# Binding an exposed strand and helix end on a PaaI family thioesterase

This site on a PaaI family thioesterase from Myxococcota posed a mixed chemical problem. An N-terminal strand offered backbone hydrogen bonds amid oily and charged side chains, while a nearby helix ended in a loop bearing both acidic and aromatic groups. A 68-residue minibinder had to accommodate both surfaces.

Target sequence: MWIEDMQPKMSLFRLPYSAKLVGNPDTGVLHGGAITALLDGASGAAVFASLEEFVPIATLDLRIDYLRPAEPNRDVLARAHCYKMARNVAFTRAVAYHDDESNPIAHSVGTFMISTKTGSIK

Starting binder: HLKFRVPITDDPAEMAQAIYDTMVPKAGLSPEQEAELRRDLDEAAATGSVNAVMFVLRNLLRELEEEQ

The two are predicted to dock like this:
């Protein structure tokens, strides 16, 4: 998995196609957990892109609508946006797609906890 | 916009080296900027947090945008 862009409030990740990630060997369709990990990673990075200083974050919730299976032998992109920052919570949306964001494989809405104090381990 | 592809790993030292190897040939950094990037990546990796290392990349990208 690669980071390909990080801008204020936005990230772009790439999940390279791998046979190790296949959920259905008869079709070559990727495991749903791979798409989940991609969307969570991209969403968290979009939150980091929005922060003024490094602080720990944690996923509170990630809701995913799986719209169609990823095509075999194709990379999956995820573009995520942090669209709202509250005091201790960030809100994200993301889309997973091959080449056209308007034809997504999946999309997500997420919430992330933001630590407001540096130095807390836990 | 700078085009790059940085692999994400679960090892902070691997992630730091991947950022350095990817960005140094692409970002047009001065020797001073390369040394600063190395120090920042090493310090972030020492915390044991891959996210701290990714934040160094975020900061670099912001700096490059400001130089345009």
């Amino acid at each position: 998995m690669w980071i390909e862009d990080m801008q204020p409030k936005m990230s772009l990740f790439r999940l390279p196609y791998s046979a190790k990630l296949v959920g259905n060997p008869d079709t070559g369709v990727l495991h749903g957990g791979a798409i989940t990990a991609l969307l969570d990673g991209a969403s968290g990075a979009a939150v980091f892109a929005s922060l003024e200083e490094f602080v720990p974050i944690a996923t509170l919730d990630l809701r995913i609508d799986y719209l169609r299976p990823a095509e075999p032998n194709r990379d999956v992109l995820a573009r995520a946006h942090c669209y709202k920052m509250a005091r201790n919570v960030a809100f994200t949306r993301a889309v997973a797609y091959h080449d056209d964001e308007s034809n997504p494989i999946a999309h997500s809405v997420g919430t992330f906890m933001i630590s407001t104090k540096t130095g807390s381990i836990k | 916009h700078l085009k790059f592809r940085v692999p994400i790993t679960d090892d902070p030292a691997e992630m730091a080296q991947a950022i350095y190897d990817t960005m140094v040939p692409k970002a047009g950094l001065s020797p001073e900027q390369e040394a600063e990037l190395r120090r920042d990546l090493d310090e972030a990796a020492a915390t044991g947090s891959v996210n701290a290392v990714m934040f160094v990349l975020r900061n670099l990208l912001r700096e490059l945008e400001e130089e345009q």

All structures and outcomes here were computed, and none was tested experimentally. Each round made replacements in the binder and compared the result with the template, the best design up to then.

## Round 1

Changing phenylalanine 55 to methionine, in helix 3, was predicted to be damaging. The ring had lain against target Glu53 and Phe54, whereas methionine reached only Phe54. A flat aromatic face probably covered this loop better than a flexible chain.

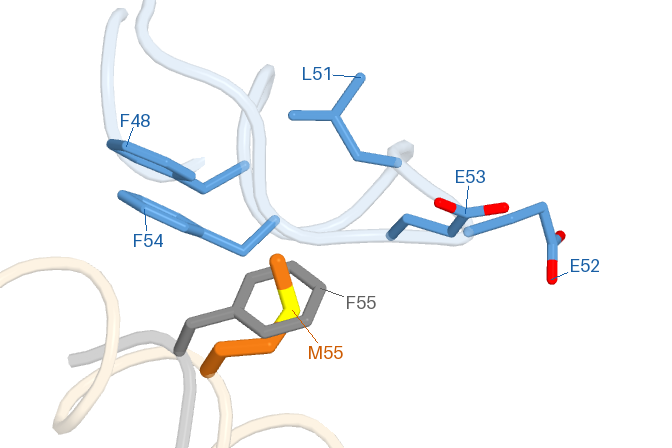
Phenylalanine 55 to methionine near target Glu53 and Phe54, with the old side chain gray, the new one orange and target residues blue. Here and below, any dashes link polar atoms that lie close in one sampled model; only those that persist from model to model count as bonds in the text.

## Round 2

Valine 6 to isoleucine, in the N-terminal loop, left predicted affinity about the same, and the template stood. Both residues made a main-chain hydrogen bond with target Ile3, an interaction that needed no particular side chain.

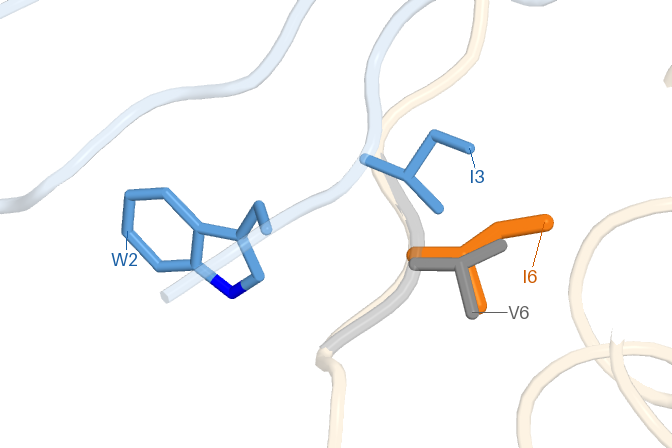
Valine 6 to isoleucine beside target Trp2 and Ile3.

## Round 3

Predicted affinity rose with asparagine 51 to aspartate, which entered the template. This helix 3 position touched target Phe48 and Phe54 before and after, but binder Phe55 now also reached Phe48. Aspartate often stabilizes the start of a helix, so it may have helped position that ring.

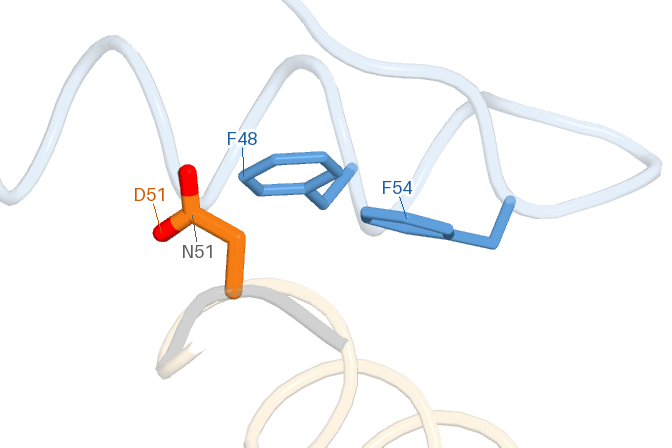
Asparagine 51 to aspartate against target Phe48 and Phe54.

## Round 4

Together, isoleucine 8 to tryptophan, alanine 52 to tyrosine and arginine 62 to leucine were computed to be strongly unfavorable. In the binder's loop, Trp8 retained target Met1 and Ile3 but lost Trp2 and Phe13, suggesting a poor fit for the larger ring. In helix 3, Tyr52 still touched target Phe54, while Leu62 traded a hydrogen bond to the target's Ala49 backbone for contact with its Pro8. No replacement could be blamed alone.

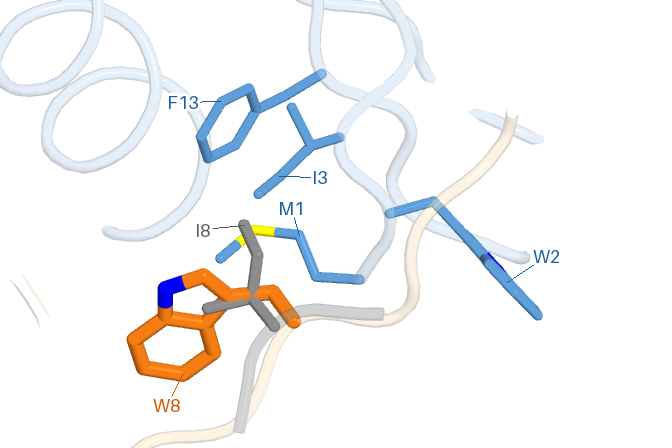
Isoleucine 8 to tryptophan among target Met1, Trp2, Ile3 and Phe13.

## Round 5

Aspartate 40 to asparagine with glutamate 65 to alanine was predicted to be advantageous, and both were kept. Position 40, in helix 2, had no lasting target contact, and position 65, in helix 3, merely stopped grazing target Gln7. Shedding negative charge may have suited this acidic site, but the contacts did not explain the gain.

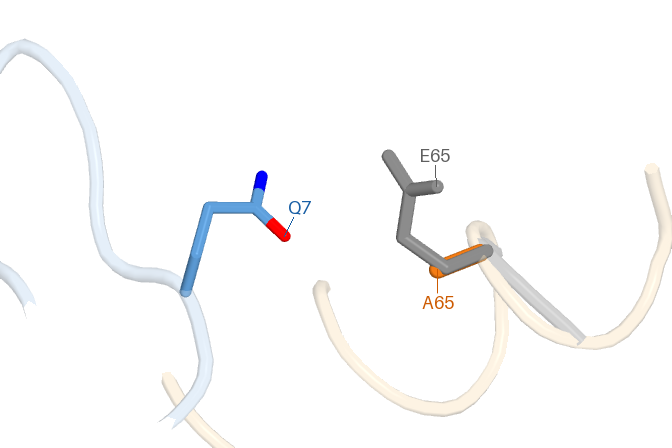
Glutamate 65 to alanine near target Gln7.

## Round 6

Alanine 52 to leucine was predicted to be tolerated, without displacing the template. Either side chain rested against target Phe54, so the extra hydrocarbon apparently found little more to bury.

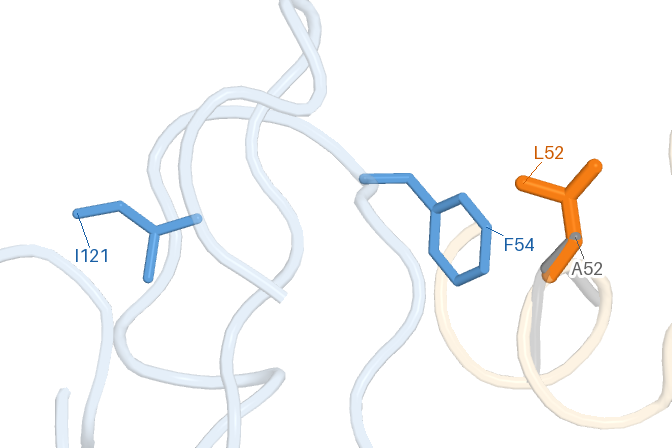
Alanine 52 to leucine near target Phe54 and Ile121.

## Round 7

Predicted affinity held steady with alanine 46 to glycine, which was not retained. Neither residue at this helix 2 position engaged the target.

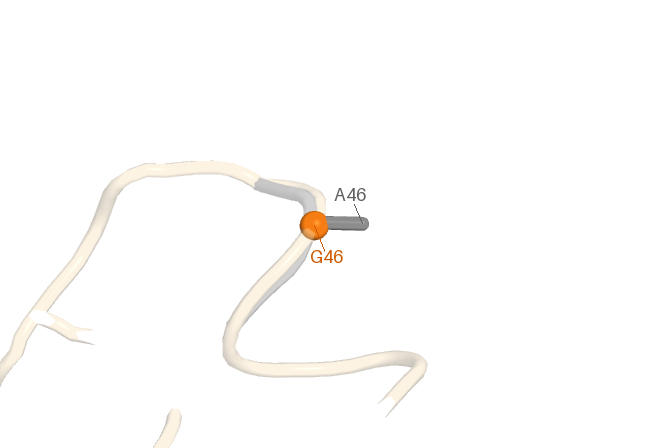
Alanine 46 to glycine, with no target residue close enough to draw.

## Round 8

Glutamate 32 to arginine was computed to be neutral and was set aside. This helix 2 position also lay off the interface, and the result suggested that a more positive overall charge was not sufficient for a gain.

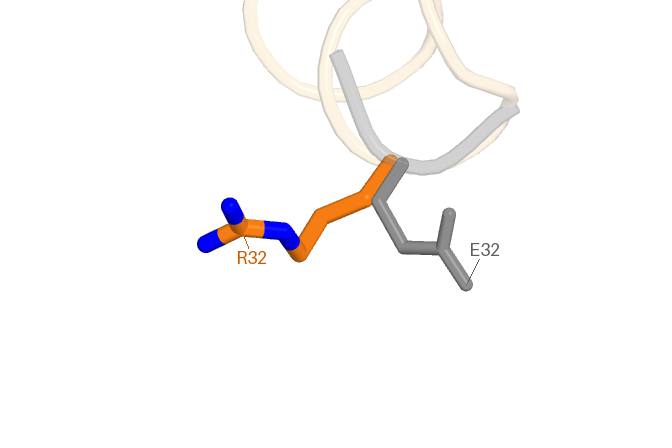
Glutamate 32 to arginine, too far from the target for any of its residues to appear.

## Round 9

Methionine 54 to isoleucine, in helix 3, was expected to give an equally strong binder, leaving the template unchanged. Methionine had spanned target Ile3, Met6, Ala45 and Phe48. The shorter isoleucine reached only Ile3 and Met6, so the other contacts seemed dispensable.

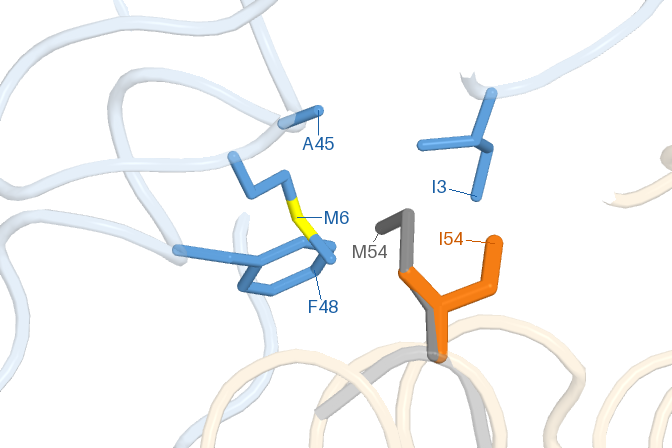
Methionine 54 to isoleucine facing target Ile3, Met6, Ala45 and Phe48.

## Round 10

Predicted affinity fell sharply with phenylalanine 4 to leucine plus aspartate 51 to glutamine. In the binder's loop, Leu4 gained a main-chain hydrogen bond with target Glu4 but lost Asp5. Gln51 kept its aromatic neighbors and bonded to the backbone of target Ile57. Meanwhile, binder Arg5 lost its salt bridge to target Glu4, and binder Phe55 left target Phe48. The new hydrogen bonds apparently did not compensate, though neither replacement was isolated.

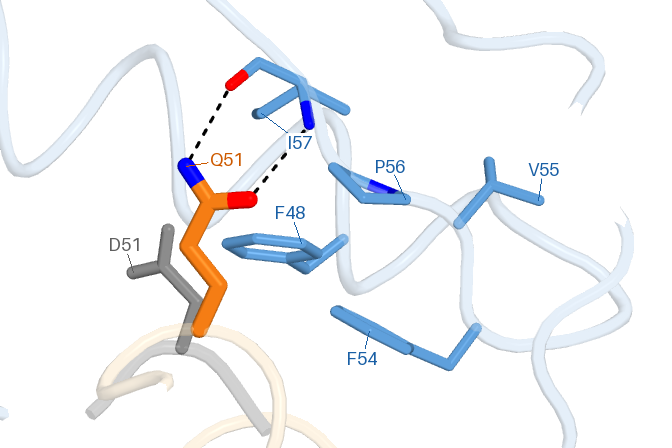
Aspartate 51 to glutamine near target Phe48, Phe54 and Ile57.

## Round 11

Leucine 57 to phenylalanine with leucine 61 to proline was expected to make a far weaker binder. Both leucines had met target Met6, and Leu57 also Ile3, but the variant could not be placed reliably on the target. Proline, lacking an amide hydrogen, may have broken helix 3, although crowding by phenylalanine was also possible.

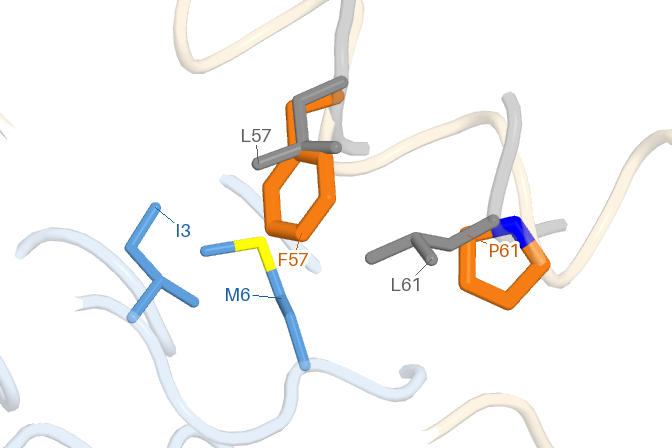
Leucine 57 to phenylalanine and leucine 61 to proline, with target Ile3 and Met6.

## Round 12

Predicted affinity was lower with phenylalanine 4 to valine. The ring had stretched along target Ile3, Glu4 and Asp5, while valine touched only Glu4. As with leucine, a new main-chain hydrogen bond to that residue appeared, but it seemingly could not make up for the lost coverage.

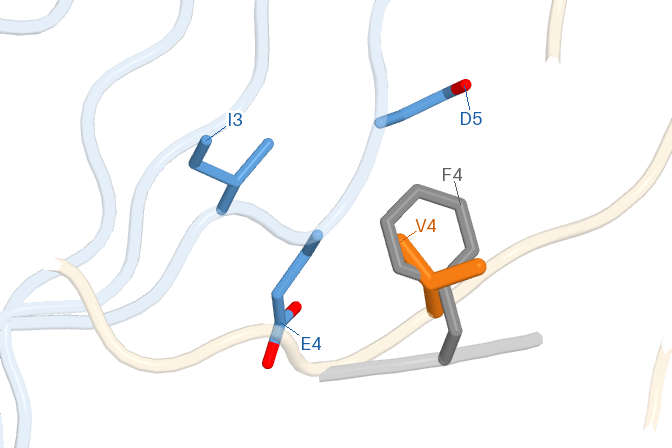
Phenylalanine 4 to valine along target Ile3, Glu4 and Asp5.

## Round 13

The combination of valine 6 to isoleucine, alanine 13 to arginine and arginine 58 to lysine was computed to be unfavorable. Ile6 kept its main-chain bond, and position 13, in helix 1, stayed clear of the target. In helix 3, Arg58 had hydrogen-bonded to the backbone of target Phe48 and Leu51, whereas lysine held only Leu51. Losing the branched guanidinium group was a plausible cause, though not tested alone.

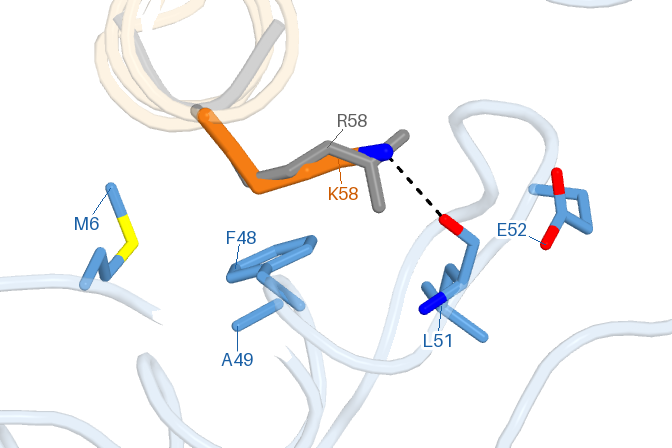
Arginine 58 to lysine near target Met6, Phe48, Ala49 and Leu51.

## Round 14

Valine 6 to isoleucine, methionine 15 to phenylalanine and methionine 54 to isoleucine raised predicted affinity, and all joined the template. Ile6 preserved its bond to target Ile3, Phe15 in helix 1 gave up a faint contact with that residue, and Ile54 only brushed target Met6. The thinner interface did not explain the gain. Both isoleucines had earlier been neutral singly, so Phe15 or the combination may have improved the binder's own core.

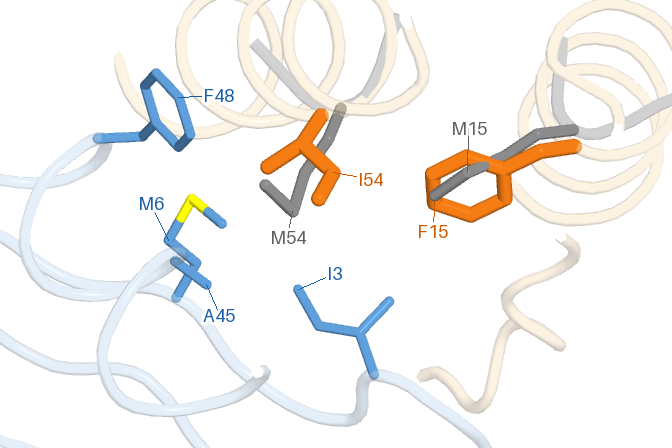
Methionine 54 to isoleucine and methionine 15 to phenylalanine, with target Ile3, Met6, Ala45 and Phe48.

## Round 15

Phenylalanine 4 to lysine with leucine 61 to tyrosine was predicted to be severely damaging. Lys4 only skimmed target Ile3 and Glu4, despite its complementary charge. Tyr61 kept target Met6 and added Asp5, and binder Ile54 and Leu57 closed on Met6. Loss of the ring at position 4 fitted earlier results, but tyrosine could have contributed.

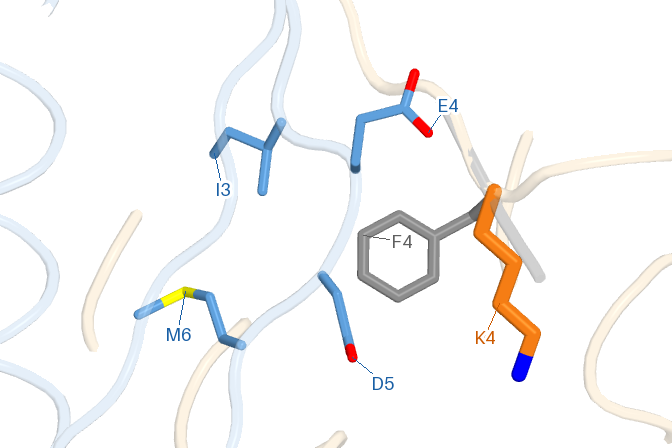
Phenylalanine 4 to lysine beside target Ile3, Glu4, Asp5 and Met6.

## Round 16

Predicted affinity was much lower with phenylalanine 4 to glutamate, leucine 57 to glutamine and arginine 58 to isoleucine. The new glutamate scarcely reached target Ile3 and brought negative charge toward an acidic strand. Gln57 set a polar group against that same isoleucine. Ile58 added contact with target Ala45 and Phe48 but forfeited arginine's hydrogen bonds. Any of these could have mattered.

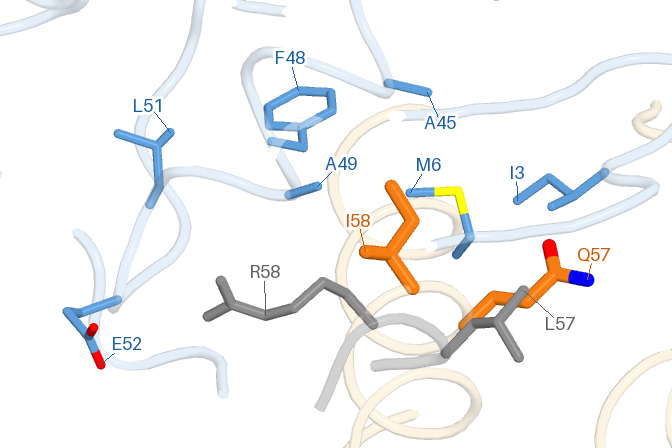
Arginine 58 to isoleucine and leucine 57 to glutamine near target Ile3, Met6, Phe48, Ala49 and Leu51.

## Round 17

Proline 7 to phenylalanine was computed to be highly unfavorable. Both residues lay against target Trp2, so the contacts offered no explanation. Proline's rigid ring may have held the binder's loop in shape for pairing with the strand.

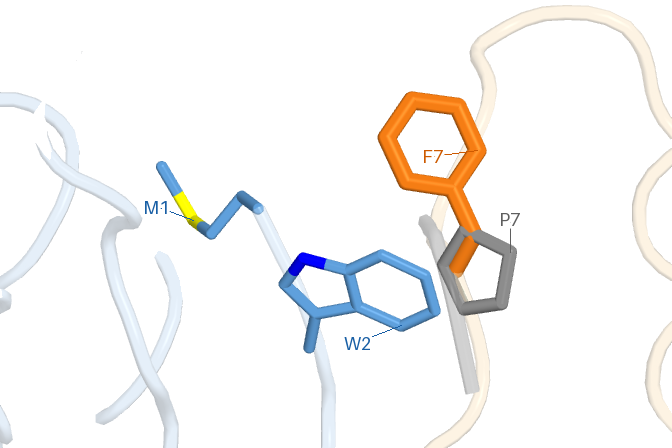
Proline 7 to phenylalanine beside target Met1 and Trp2.

## The resulting design

The round 14 design was the best overall, with far higher predicted affinity than the start and a confidently modelled interface. It carried Ile6, Phe15, Asn40, Asp51, Ile54 and Ala65.

Final binder: HLKFRIPITDDPAEFAQAIYDTMVPKAGLSPEQEAELRRNLDEAAATGSVDAVIFVLRNLLRELAEEQ

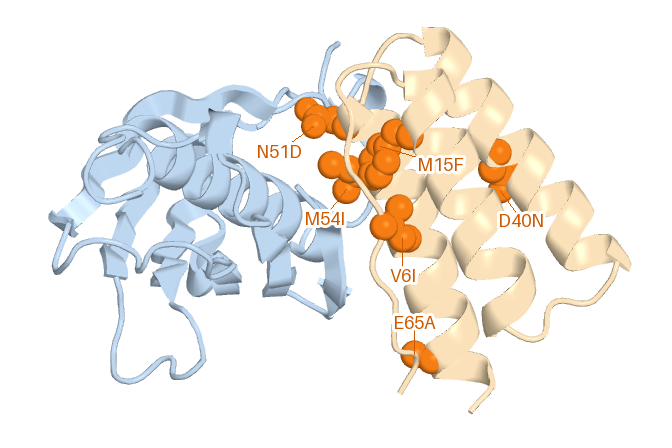
The final complex, with the target pale blue, the binder pale orange and side chains that differ from the start as orange spheres.

## What the predictions favor

Along the target's strand, the predictions favored a binder loop with an aromatic ring at position 4, proline at 7 and valine or isoleucine at 6. Binder Arg5 paired with target Glu4, and binder Ile8 nestled among target Met1, Trp2, Ile3 and Phe13, though neither was varied alone.

On the binder's helix 3, they favored Asp51 and Phe55 against target Phe48 and Phe54, with latitude at positions 52 and 54. Evidence from combined replacements supported leucines at 57 and 61 over target Ile3 and Met6, and arginines at 58 and 62 donating hydrogen bonds to the target's helix end.

The changes to avoid were removing the rings of binder Phe4, Pro7 or Phe55 and, less certainly, enlarging Ile8, replacing those arginines or putting proline within helix 3. Extra contacts alone were a poor guide to predicted affinity.